# Designing a nanobody against the chloroplast ATP synthase epsilon chain

The target is the epsilon chain of chloroplast ATP synthase from Eustigmatophyceae.

Target sequence: MLITTNILATNRTITNWKVKEAVLPTTTGELGILPNHSRLLTALDIGVLRIKAENNWVPIVVLDGIAEIKDNNLKIIVRQVEELSDIKIDIDQAKKELDETIENLAKSNKQNEKLLNTINLKRSLARFQALSFAQSNSN

Starting nanobody, numbered sequentially along the chain: QVQLQESGGGLVQPGGSLRLSCAASGSISSKYIVGWYRQAPGKQREPVAISLSPSFMLYAEPVKGRFTISRDNAQNKVYLQMNSLKPEDTAVYYCWLYNLGEAENSWGQGTQVTVSS

In silico complex, binder last:
Amino acid sequence: MLITTNILATNRTITNWKVKEAVLPTTTGELGILPNHSRLLTALDIGVLRIKAENNWVPIVVLDGIAEIKDNNLKIIVRQVEELSDIKIDIDQAKKELDETIENLAKSNKQNEKLLNTINLKRSLARFQALSFAQSNSN
Amino acid sequence: QVQLQESGGGLVQPGGSLRLSCAASGSISSKYIVGWYRQAPGKQREPVAISLSPSFMLYAEPVKGRFTISRDNAQNKVYLQMNSLKPEDTAVYYCWLYNLGEAENSWGQGTQVTVSS
């Protein structure tokens, strides 16, 4: 049994993607979606959407949005996506950027700095996790 | 804001081990980044070990393979196991938590670690 996945973002549209499983980066934690999942509407945080297509997990970086699962239809609406081909840095550079965003976060004193640095951390972490996950899968 | 209390510091000979503990006054969840920083006299505070999640940790290069960060979310504690200690590890060690949901830092008061003969 498969899940029909549709992803709408400002920079990308993916339709009728038949997948075995999805793991969503919700605002309350990761949420696994298998076929015949009950109806659910949830908010998505900046993070890594993981989709099991055929025999491989595909990581996709997503920005804020929502997801609905209903009758094996998964609809994902987010601001932007970054597929692996969109990430122009290698895993070593991604780790350096992650380390930098952690330091900026640790140094933050003002609320506007904390909010911006939190967004930057979430993006850099998602990119690093996506690259790390792809490297593990490709063995 | 979560209050943090470190313990486990002290004087140890080169090659020795210490286990630092950090007790948090509130619940720690997967929405928290937890970590340890250190500051030697006259130097800037630097990261030592960061747990981005229960299964994903980053270590500073000088401590890789010697130090291990762990957390016990049920007991609201963060640990740093420090093995094969060197004089260069002498510093005040700080526990750090960051709440991703509220965008808030929490720092402990620090615990002194001294590695010398």
């Amino acid at each position: 049994m498969l899940i029909t996945t549709n992803i709408l973002a400002t920079n990308r549209t993916i339709t009728n993607w038949k997948v075995k499983e999805a793991v969503l980066p919700t605002t309350t934690g990761e949420l696994g979606i298998l076929p015949n999942h009950s109806r659910l509407l949830t908010a998505l945080d900046i993070g890594v959407l993981r989709i099991k297509a055929e025999n491989n997990w595909v990581p996709i970086v997503v920005l804020d949005g929502i997801a609905e699962i209903k009758d094996n239809n998964l609809k994902i609406i987010v601001r932007q996506v970054e597929e692996l081909s969109d990430i122009k840095i290698d895993i070593d550079q991604a780790k350096k950027e992650l380390d930098e965003t952690i330091e900026n976060l640790a140094k933050s004193n003002k609320q506007n700095e904390k909010l911006l640095n939190t967004i930057n951390l979430k993006r850099s972490l998602a990119r690093f996790q996506a690259l790390s996950f792809a490297q593990s899968n490709s063995n | 804001q979560v209050q943090l209390q470190e313990s486990g510091g002290g004087l140890v000979q080169p090659g020795g081990s210490l286990r630092l503990s950090c007790a948090a006054s509130g619940s720690i969840s997967s929405k928290y980044i937890v970590g340890w920083y250190r500051q030697a006299p006259g130097k800037q505070r630097e990261p030592v070990a960061i747990s981005l999640s229960p299964s994903f940790m980053l270590y500073a290069e000088p401590v890789k393979g010697r130090f291990t960060i762990s957390r016990d979310n049920a007991q609201n504690k963060v640990y740093l196991q420090m093995n094969s200690l060197k004089p260069e590890d002498t510093a005040v060690y700080y526990c750090w938590l960051y709440n991703l949901g509220e965008a808030e830092n929490s720092w402990g008061q620090g615990t002194q670690v001294t590695v010398s003969s």

The structures and binding effects described here are all computed estimates, not measurements, and only experiments could confirm them.

## 1. Y98I and N105G

Q: Two changes fall in the binder's CDR3 loop. Y98 packs on target L105 and T118 and hydrogen-bonds to T118 and to the backbone of K114. N105 hydrogen-bonds to the backbone of target L105. What happens when Y98 becomes isoleucine and N105 becomes glycine?

A: The design is predicted to bind far worse, so the starting design remains the running best. The model no longer settles on a placement, leaving no new contacts to read. A likely factor is lost polarity, since neither new side chain can hydrogen-bond, but the two changes can't be separated.

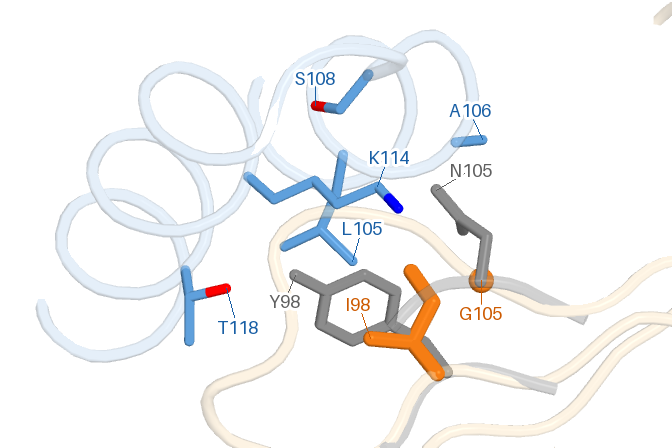
Close-up of Y98I and N105G laid onto the earlier design's pose, with the old side chains in gray, the new ones in orange and target residues including L105, K114 and T118 in blue. Here and below, any dashes link polar atoms that lie close in one sampled model; some don't hold up in repeat predictions, and the text doesn't count them.

## 2. L52R and L100Y

Q: Starting again from the original design, L52 in CDR2 packs on target I102, while L100 in CDR3 only grazes target T118, L121 and K122. How does the pair L52R and L100Y fare?

A: It comes out far behind in the prediction, and the running best is unchanged. Again the model finds no dependable placement. Arginine puts a positive charge where leucine met a greasy isoleucine, which probably hurts, though L100Y may share the blame.

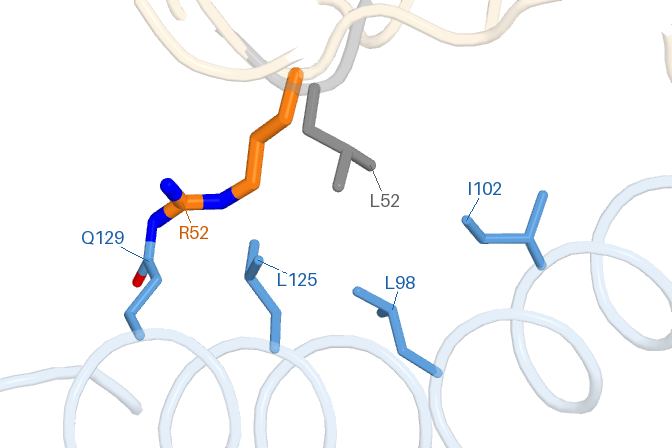
Close-up of L52R laid onto the earlier design's pose, near target L98, I102, L125 and Q129.

## 3. K31R and L58R

Q: K31 in CDR1 hydrogen-bonds to the backbone of target T27 and packs on T28. L58 in CDR2 packs on target K95 and L98. Both become arginine. Is more positive charge welcome here?

A: The modelled interaction gets stronger, and this design becomes the running best, carrying K31R and L58R forward. R58 forms a salt bridge with target D99 and packs on K95, despite the like charge there. R31 keeps the bond to the backbone of T27 and adds a salt bridge with target D45, though it sits near the like-charged K122. The new pairings with acidic residues probably help, but the changes arrive together, so neither can claim the gain.

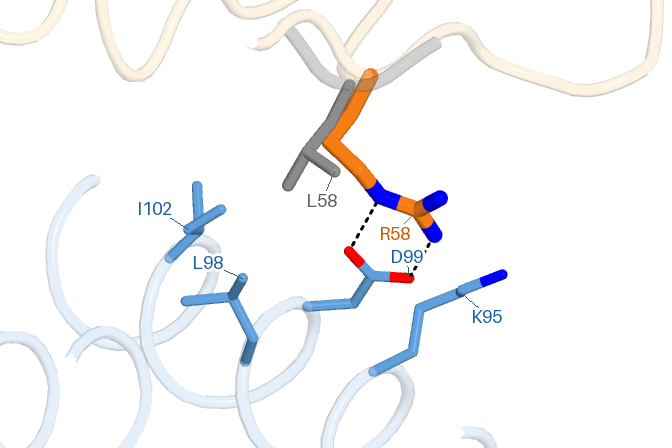
Close-up of L58R, near target K95, L98, D99 and I102.

## 4. R58K and Y98F

Q: Now R58 becomes lysine, which is also positive, and Y98 becomes phenylalanine, which is tyrosine without its hydroxyl. R58 bridges to target D99 and packs on K95; Y98 packs on target L105 and T118 and hydrogen-bonds to T118 and the backbone of K114. Do these milder swaps matter?

A: The design comes out about level in the prediction, so the running best stays. K58 keeps the salt bridge with D99 and packs on target L98 instead of K95. F98 keeps its packing but loses the hydrogen bonds, and the binder's I50 lets go of target I102. Preserved charge and aromaticity may explain why so little changes overall.

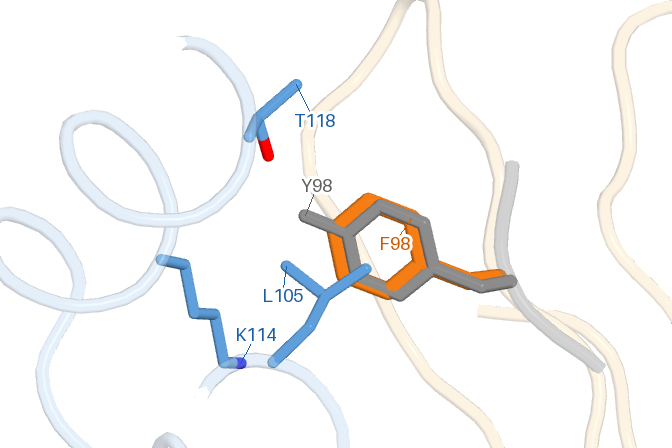
Close-up of Y98F, near target L105, K114 and T118.

## 5. R58Y and Y98H

Q: The same two positions change again, from the same running best. R58, with its salt bridge to target D99, becomes tyrosine. Y98, with its packing on target L105 and T118 and its hydrogen bonds, becomes histidine. Can other ring-bearing side chains take over?

A: This design is predicted to bind far worse and is set aside. No trustworthy placement emerges, so the new contacts are unknown. Tyrosine can't replace arginine's charge opposite D99, a plausible part of the loss, but H98 may contribute just as much.

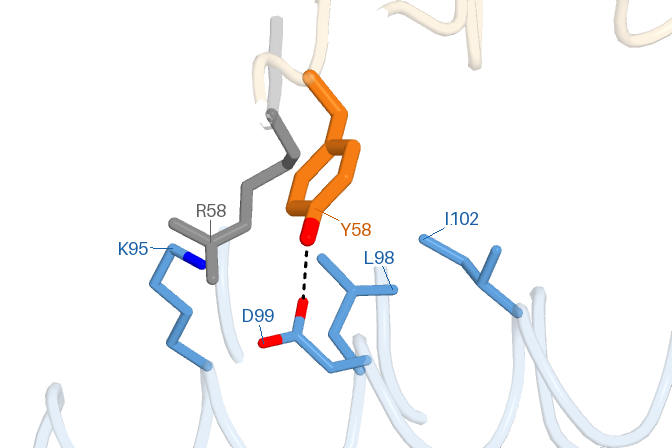
Close-up of R58Y, near target K95, L98, D99 and I102.

## 6. R58L and Y98L

Q: What if both positions turn greasy? R58, which pairs with target D99, returns to the leucine of the starting design, and Y98, which touches target L105, K114 and T118, also becomes leucine.

A: The modelled interaction gets much weaker, and the running best holds. The model can't place the binder with confidence. Since leucine at 58 is tolerated in the starting design, Y98L, or its combination with R58L, is the likelier culprit; the missing contacts leave this unproven.

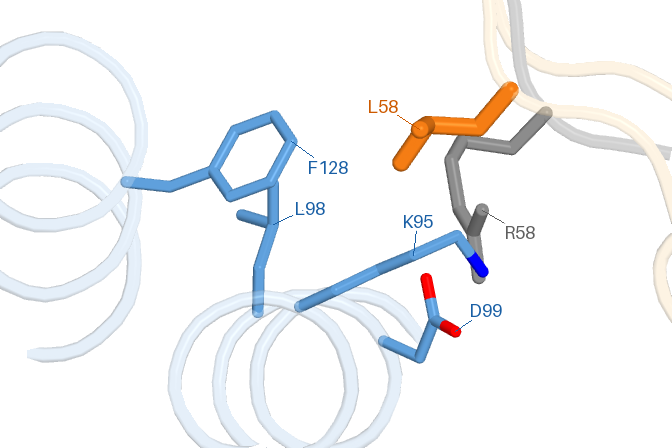
Close-up of R58L, near target K95, L98, D99 and F128.

## 7. R58G and Y98K

Q: Here the charge effectively moves. R58, the partner of target D99, becomes glycine, while Y98, which packs on target L105 and T118 and hydrogen-bonds nearby, becomes lysine. Does the design hold up?

A: It falls far behind in the prediction, and nothing is carried forward. No reliable pose appears. Lysine at 98 would bring positive charge towards the target's own K114, a likely source of repulsion, while G58 has no side chain with which to pair with D99. Either change could be responsible.

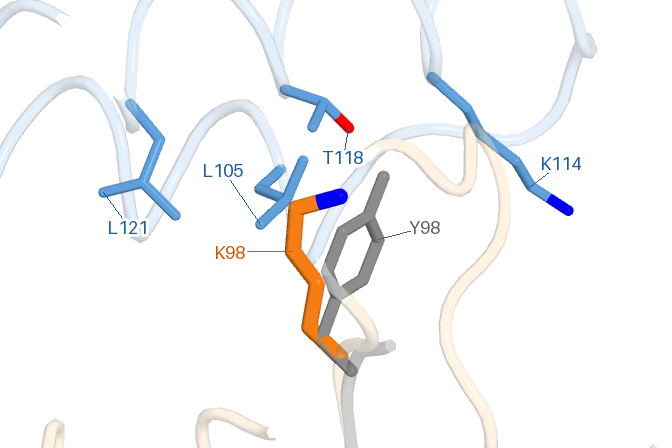
Close-up of Y98K laid onto the earlier design's pose, near target L105, K114, T118 and L121.

## 8. L52I and R58T

Q: Both changes sit in CDR2. In the running best, L52 packs on target L98 and I102, and R58 bridges to target D99 and packs on K95. Now L52 becomes isoleucine and R58 becomes threonine. Better, worse or neither?

A: Neither: the prediction puts this design roughly even with the running best, which stays. I52 keeps its contacts with L98 and I102 and also reaches target L125. T58 loses the salt bridge but hydrogen-bonds to K95. The added greasy contact may offset the lost charge pair, though the combined result can't confirm it.

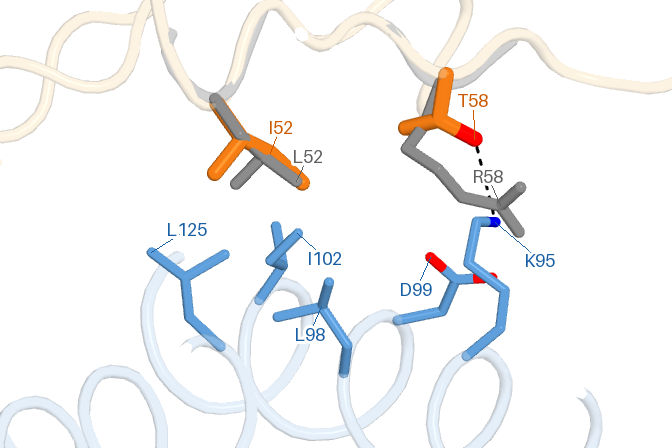
Close-up of L52I and R58T, near target K95, L98, D99, I102 and L125.

## 9. Y98V

Q: This time a single change is made. Y98 in CDR3 packs on target L105 and T118 and hydrogen-bonds to T118 and the backbone of K114. Valine is smaller and can't form those side-chain hydrogen bonds. What does the swap do?

A: The design is predicted to bind far better, and it becomes the running best, now with Y98V. V98 keeps only the packing on L105. Nearby, the binder's L100 now packs on target L121 and A103 on target T118, while I50 loses I102 and N105 loses its bond to the backbone of L105. The smaller side chain may let its loop neighbours sit closer, but the contacts alone don't fully account for so large a gain.

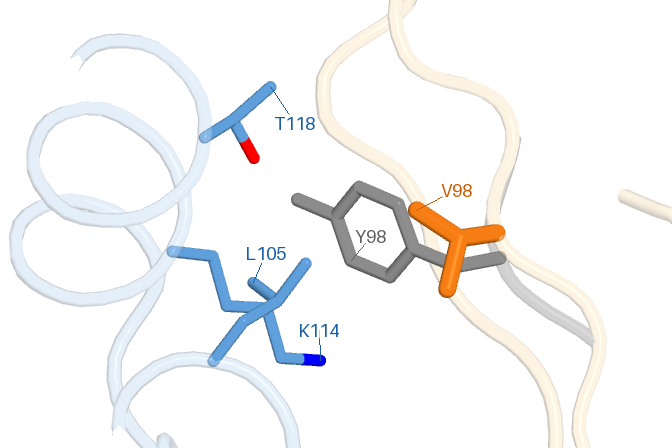
Close-up of Y98V, near target L105, K114 and T118.

## 10. R58W and N105Y

Q: With V98 in place, R58 still bridges to target D99 and packs on K95. N105 now has only slight contact with target L105 and K114. Two large aromatic residues go in: R58W and N105Y. Does the extra bulk find a home?

A: The modelled interaction becomes far weaker, so the running best is kept. The model offers no confident placement. Tryptophan gives up the charge that pairs with D99, which probably costs something, but the effect of Y105 can't be told apart from it.

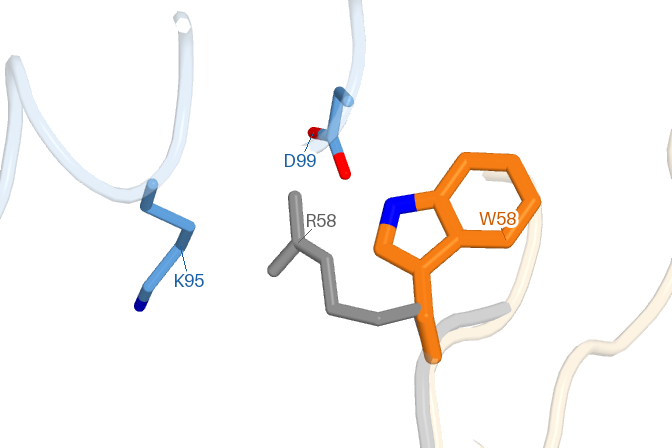
Close-up of R58W laid onto the earlier design's pose, near target K95 and D99.

## 11. R58G and A103I

Q: R58G removes the side chain that bridges to target D99. A103I enlarges a small CDR3 residue that packs on target L115 and T118. Can the larger greasy residue compensate?

A: No; the design comes out far behind, and neither change is kept. I103 still packs on L115 and T118, but G58 holds no lasting contact. Elsewhere the binder's L52 loses target I102 and F56 loses target L98. Losing the charged side chain at 58 is a reasonable suspect, though I103 isn't cleared.

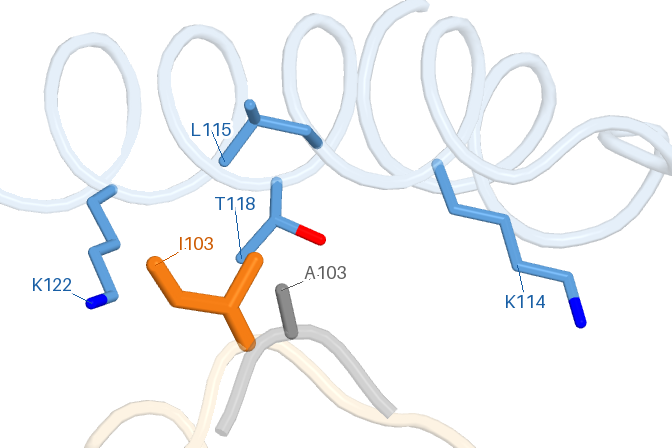
Close-up of A103I, near target K114, L115, T118 and K122.

## 12. W96F and A103Q

Q: W96 in CDR3 packs on target I102, L105 and A106, and A103 packs on target L115 and T118. What follows from shrinking the first to phenylalanine and making the second a polar glutamine?

A: The prediction is much worse, and the running best survives. With no settled pose, the new contacts are unknown. Phenylalanine offers a smaller aromatic surface than tryptophan, and glutamine brings polarity beside L115; either might weaken the fit.

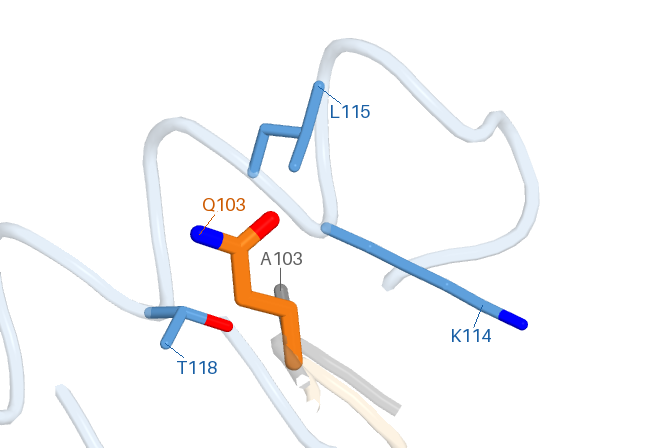
Close-up of A103Q, near target K114, L115 and T118.

## 13. R58Q and L100Q

Q: Two glutamines come next. R58 bridges to target D99 and packs on K95. L100 packs on target L121 and K122, and its backbone hydrogen-bonds to K122. Will neutral, polar side chains serve as well?

A: The design is predicted to bind far worse, so it isn't adopted. Q58 hydrogen-bonds to K95 and D99, and Q100 keeps the backbone bond and the packing on K122, but loses L121. The binder's R31 packs on target T27 and lies near like-charged K122, while F56 loses L98. A plausible reason is that polar glutamine suits L121 less well than leucine does, with the lost charge at 58 as a possible second cost.

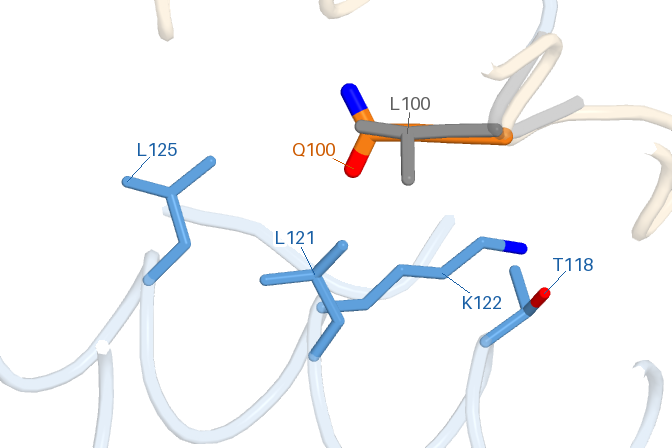
Close-up of L100Q, near target T118, L121, K122 and L125.

## 14. L52I and N105T

Q: L52I returns, this time beside N105T. L52 packs on target L98 and I102; N105 has only slight contact with target L105 and K114. Does this pairing move the prediction?

A: It comes out ahead and becomes the running best, carrying L52I and N105T forward. I52 keeps L98 and I102 and adds L125, while T105 packs on L105 and hydrogen-bonds to K114. Threonine's mix of greasy and polar character seems to suit that spot, but the two changes share the credit.

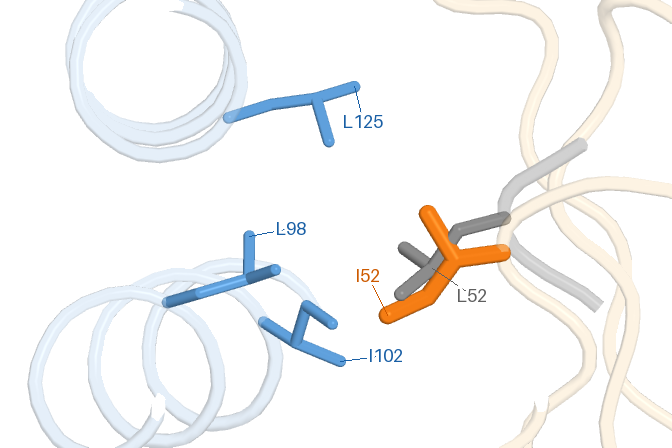
Close-up of L52I, near target L98, I102 and L125.

## 15. E102L

Q: E102 in CDR3 has no lasting contact with the target. What does replacing it with leucine achieve?

A: Almost nothing: the design is predicted to bind about as well as the running best, which stays. L102 merely skims target Q111. With so little contact before or after, a small effect is unsurprising.

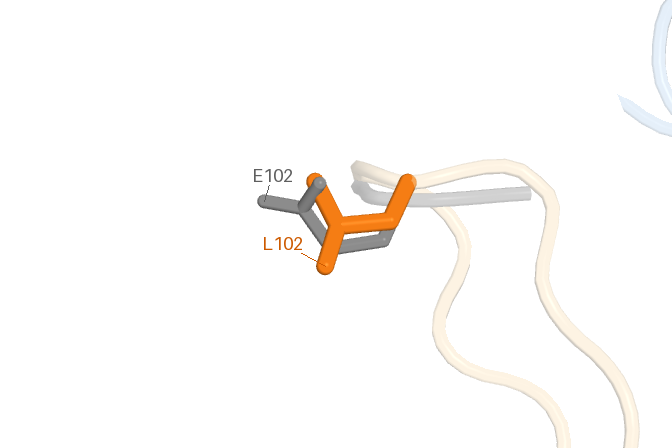
Close-up of E102L, with no target residue close enough to be drawn.

## 16. M57L and E102L

Q: E102L appears again, joined by M57L in CDR2. Neither original residue holds a lasting contact with the target. Does the pair do more?

A: The prediction hardly moves, and the running best is retained. L57 still has no lasting contact, and L102 again only skims target Q111. Both positions probably lie too far from the target's surface for such swaps to count.

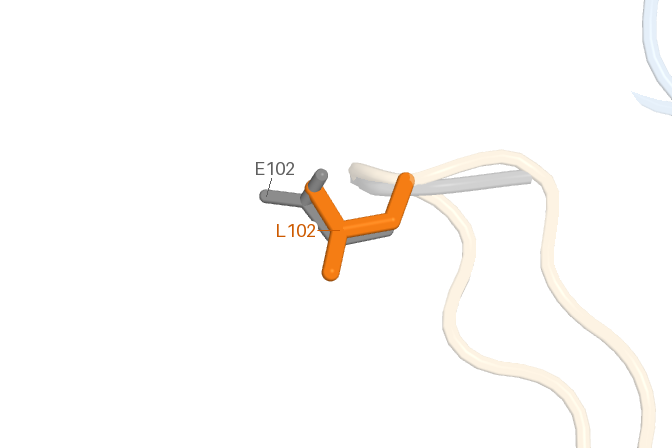
Close-up of E102L in the paired design, with no target residue close enough to be drawn.

## 17. N99D and A103D

Q: Two acids enter CDR3. N99 has no lasting target contact, while A103 packs on target L115 and T118. Could negative charge help near the target's lysines?

A: The design ends up level with the running best and doesn't replace it. D99 of the binder stays out of contact. D103 gains a salt bridge with target K122 and keeps T118, but loses L115. Meanwhile the binder's I52 loses L125, F56 loses L98 and T105 loses its hydrogen bond to K114. The new charge pair is probably offset by these losses.

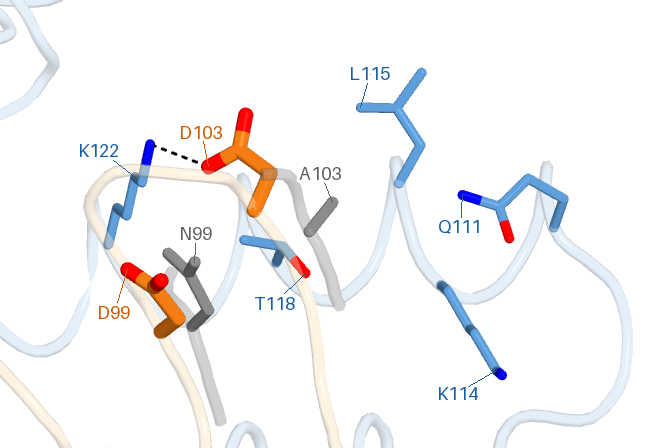
Close-up of N99D and A103D, near target Q111, K114, L115, T118 and K122.

## 18. R58K and T105F

Q: R58 bridges to target D99 and packs on K95; T105 packs on target L105 and hydrogen-bonds to K114. What do lysine at 58 and phenylalanine at 105 do?

A: The modelled interaction gets weaker, and the running best stands. K58 keeps the salt bridge but not the packing on K95. F105 packs on L105, S108 and K114, and the binder's L100 gains T118. Phenylalanine can't keep threonine's hydrogen bond to K114, which may matter, but the paired changes leave the cause open.

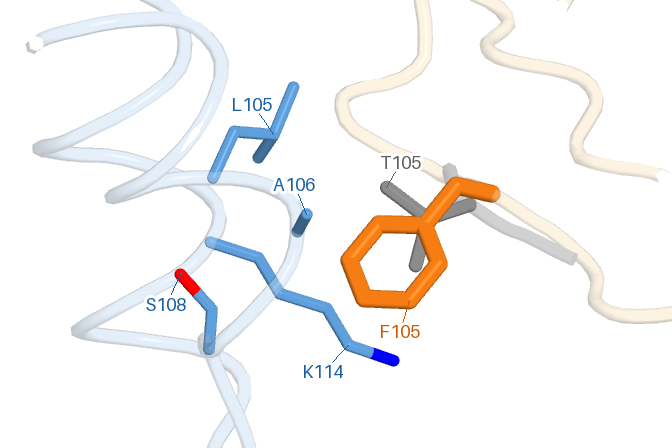
Close-up of T105F, near target L105, A106, S108 and K114.

## The best design and what this target wants

The overall best is the design from trial 14, which carries K31R, L52I, L58R, Y98V and N105T and is predicted to bind far better than the start.

Final sequence: QVQLQESGGGLVQPGGSLRLSCAASGSISSRYIVGWYRQAPGKQREPVAISISPSFMRYAEPVKGRFTISRDNAQNKVYLQMNSLKPEDTAVYYCWLVNLGEAETSWGQGTQVTVSS

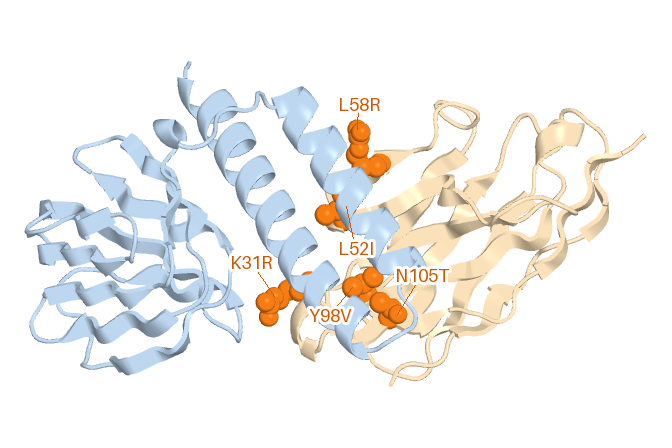
The whole final complex, with the target in pale blue, the binder in pale orange and the side chains that differ from the start as orange spheres.

The predictions favor a binder with a greasy centre and a few well-placed polar contacts. At binder position 52, a greasy side chain suits target L98, I102 and L125; isoleucine does well, while arginine appears only in a failed pair. W96 covers target I102, L105 and A106, and F56 covers L98 and F128. Keeping both is sensible, though W96 is tested only alongside another change and F56 not at all.

At 58, a positive side chain that can pair with target D99 is the safest choice. Threonine holds level beside L52I, so the charge isn't strictly essential, but glycine, glutamine and the large aromatics all sit in failing pairs.

At 98, valine against target L105 is the clearest lesson, because it is tested alone. Being greasy isn't enough: isoleucine and leucine fail in pairs, and the contacts don't show why.

At 105, threonine's small, partly polar side chain suits target L105 and K114; glycine, tyrosine and phenylalanine all occur in losing pairs. At 100, leucine fits target L121 better than glutamine seems to. At 103, small alanine suits L115 and T118, and aspartate is tolerated beside K122. Positions 57 and 102 offer little leverage.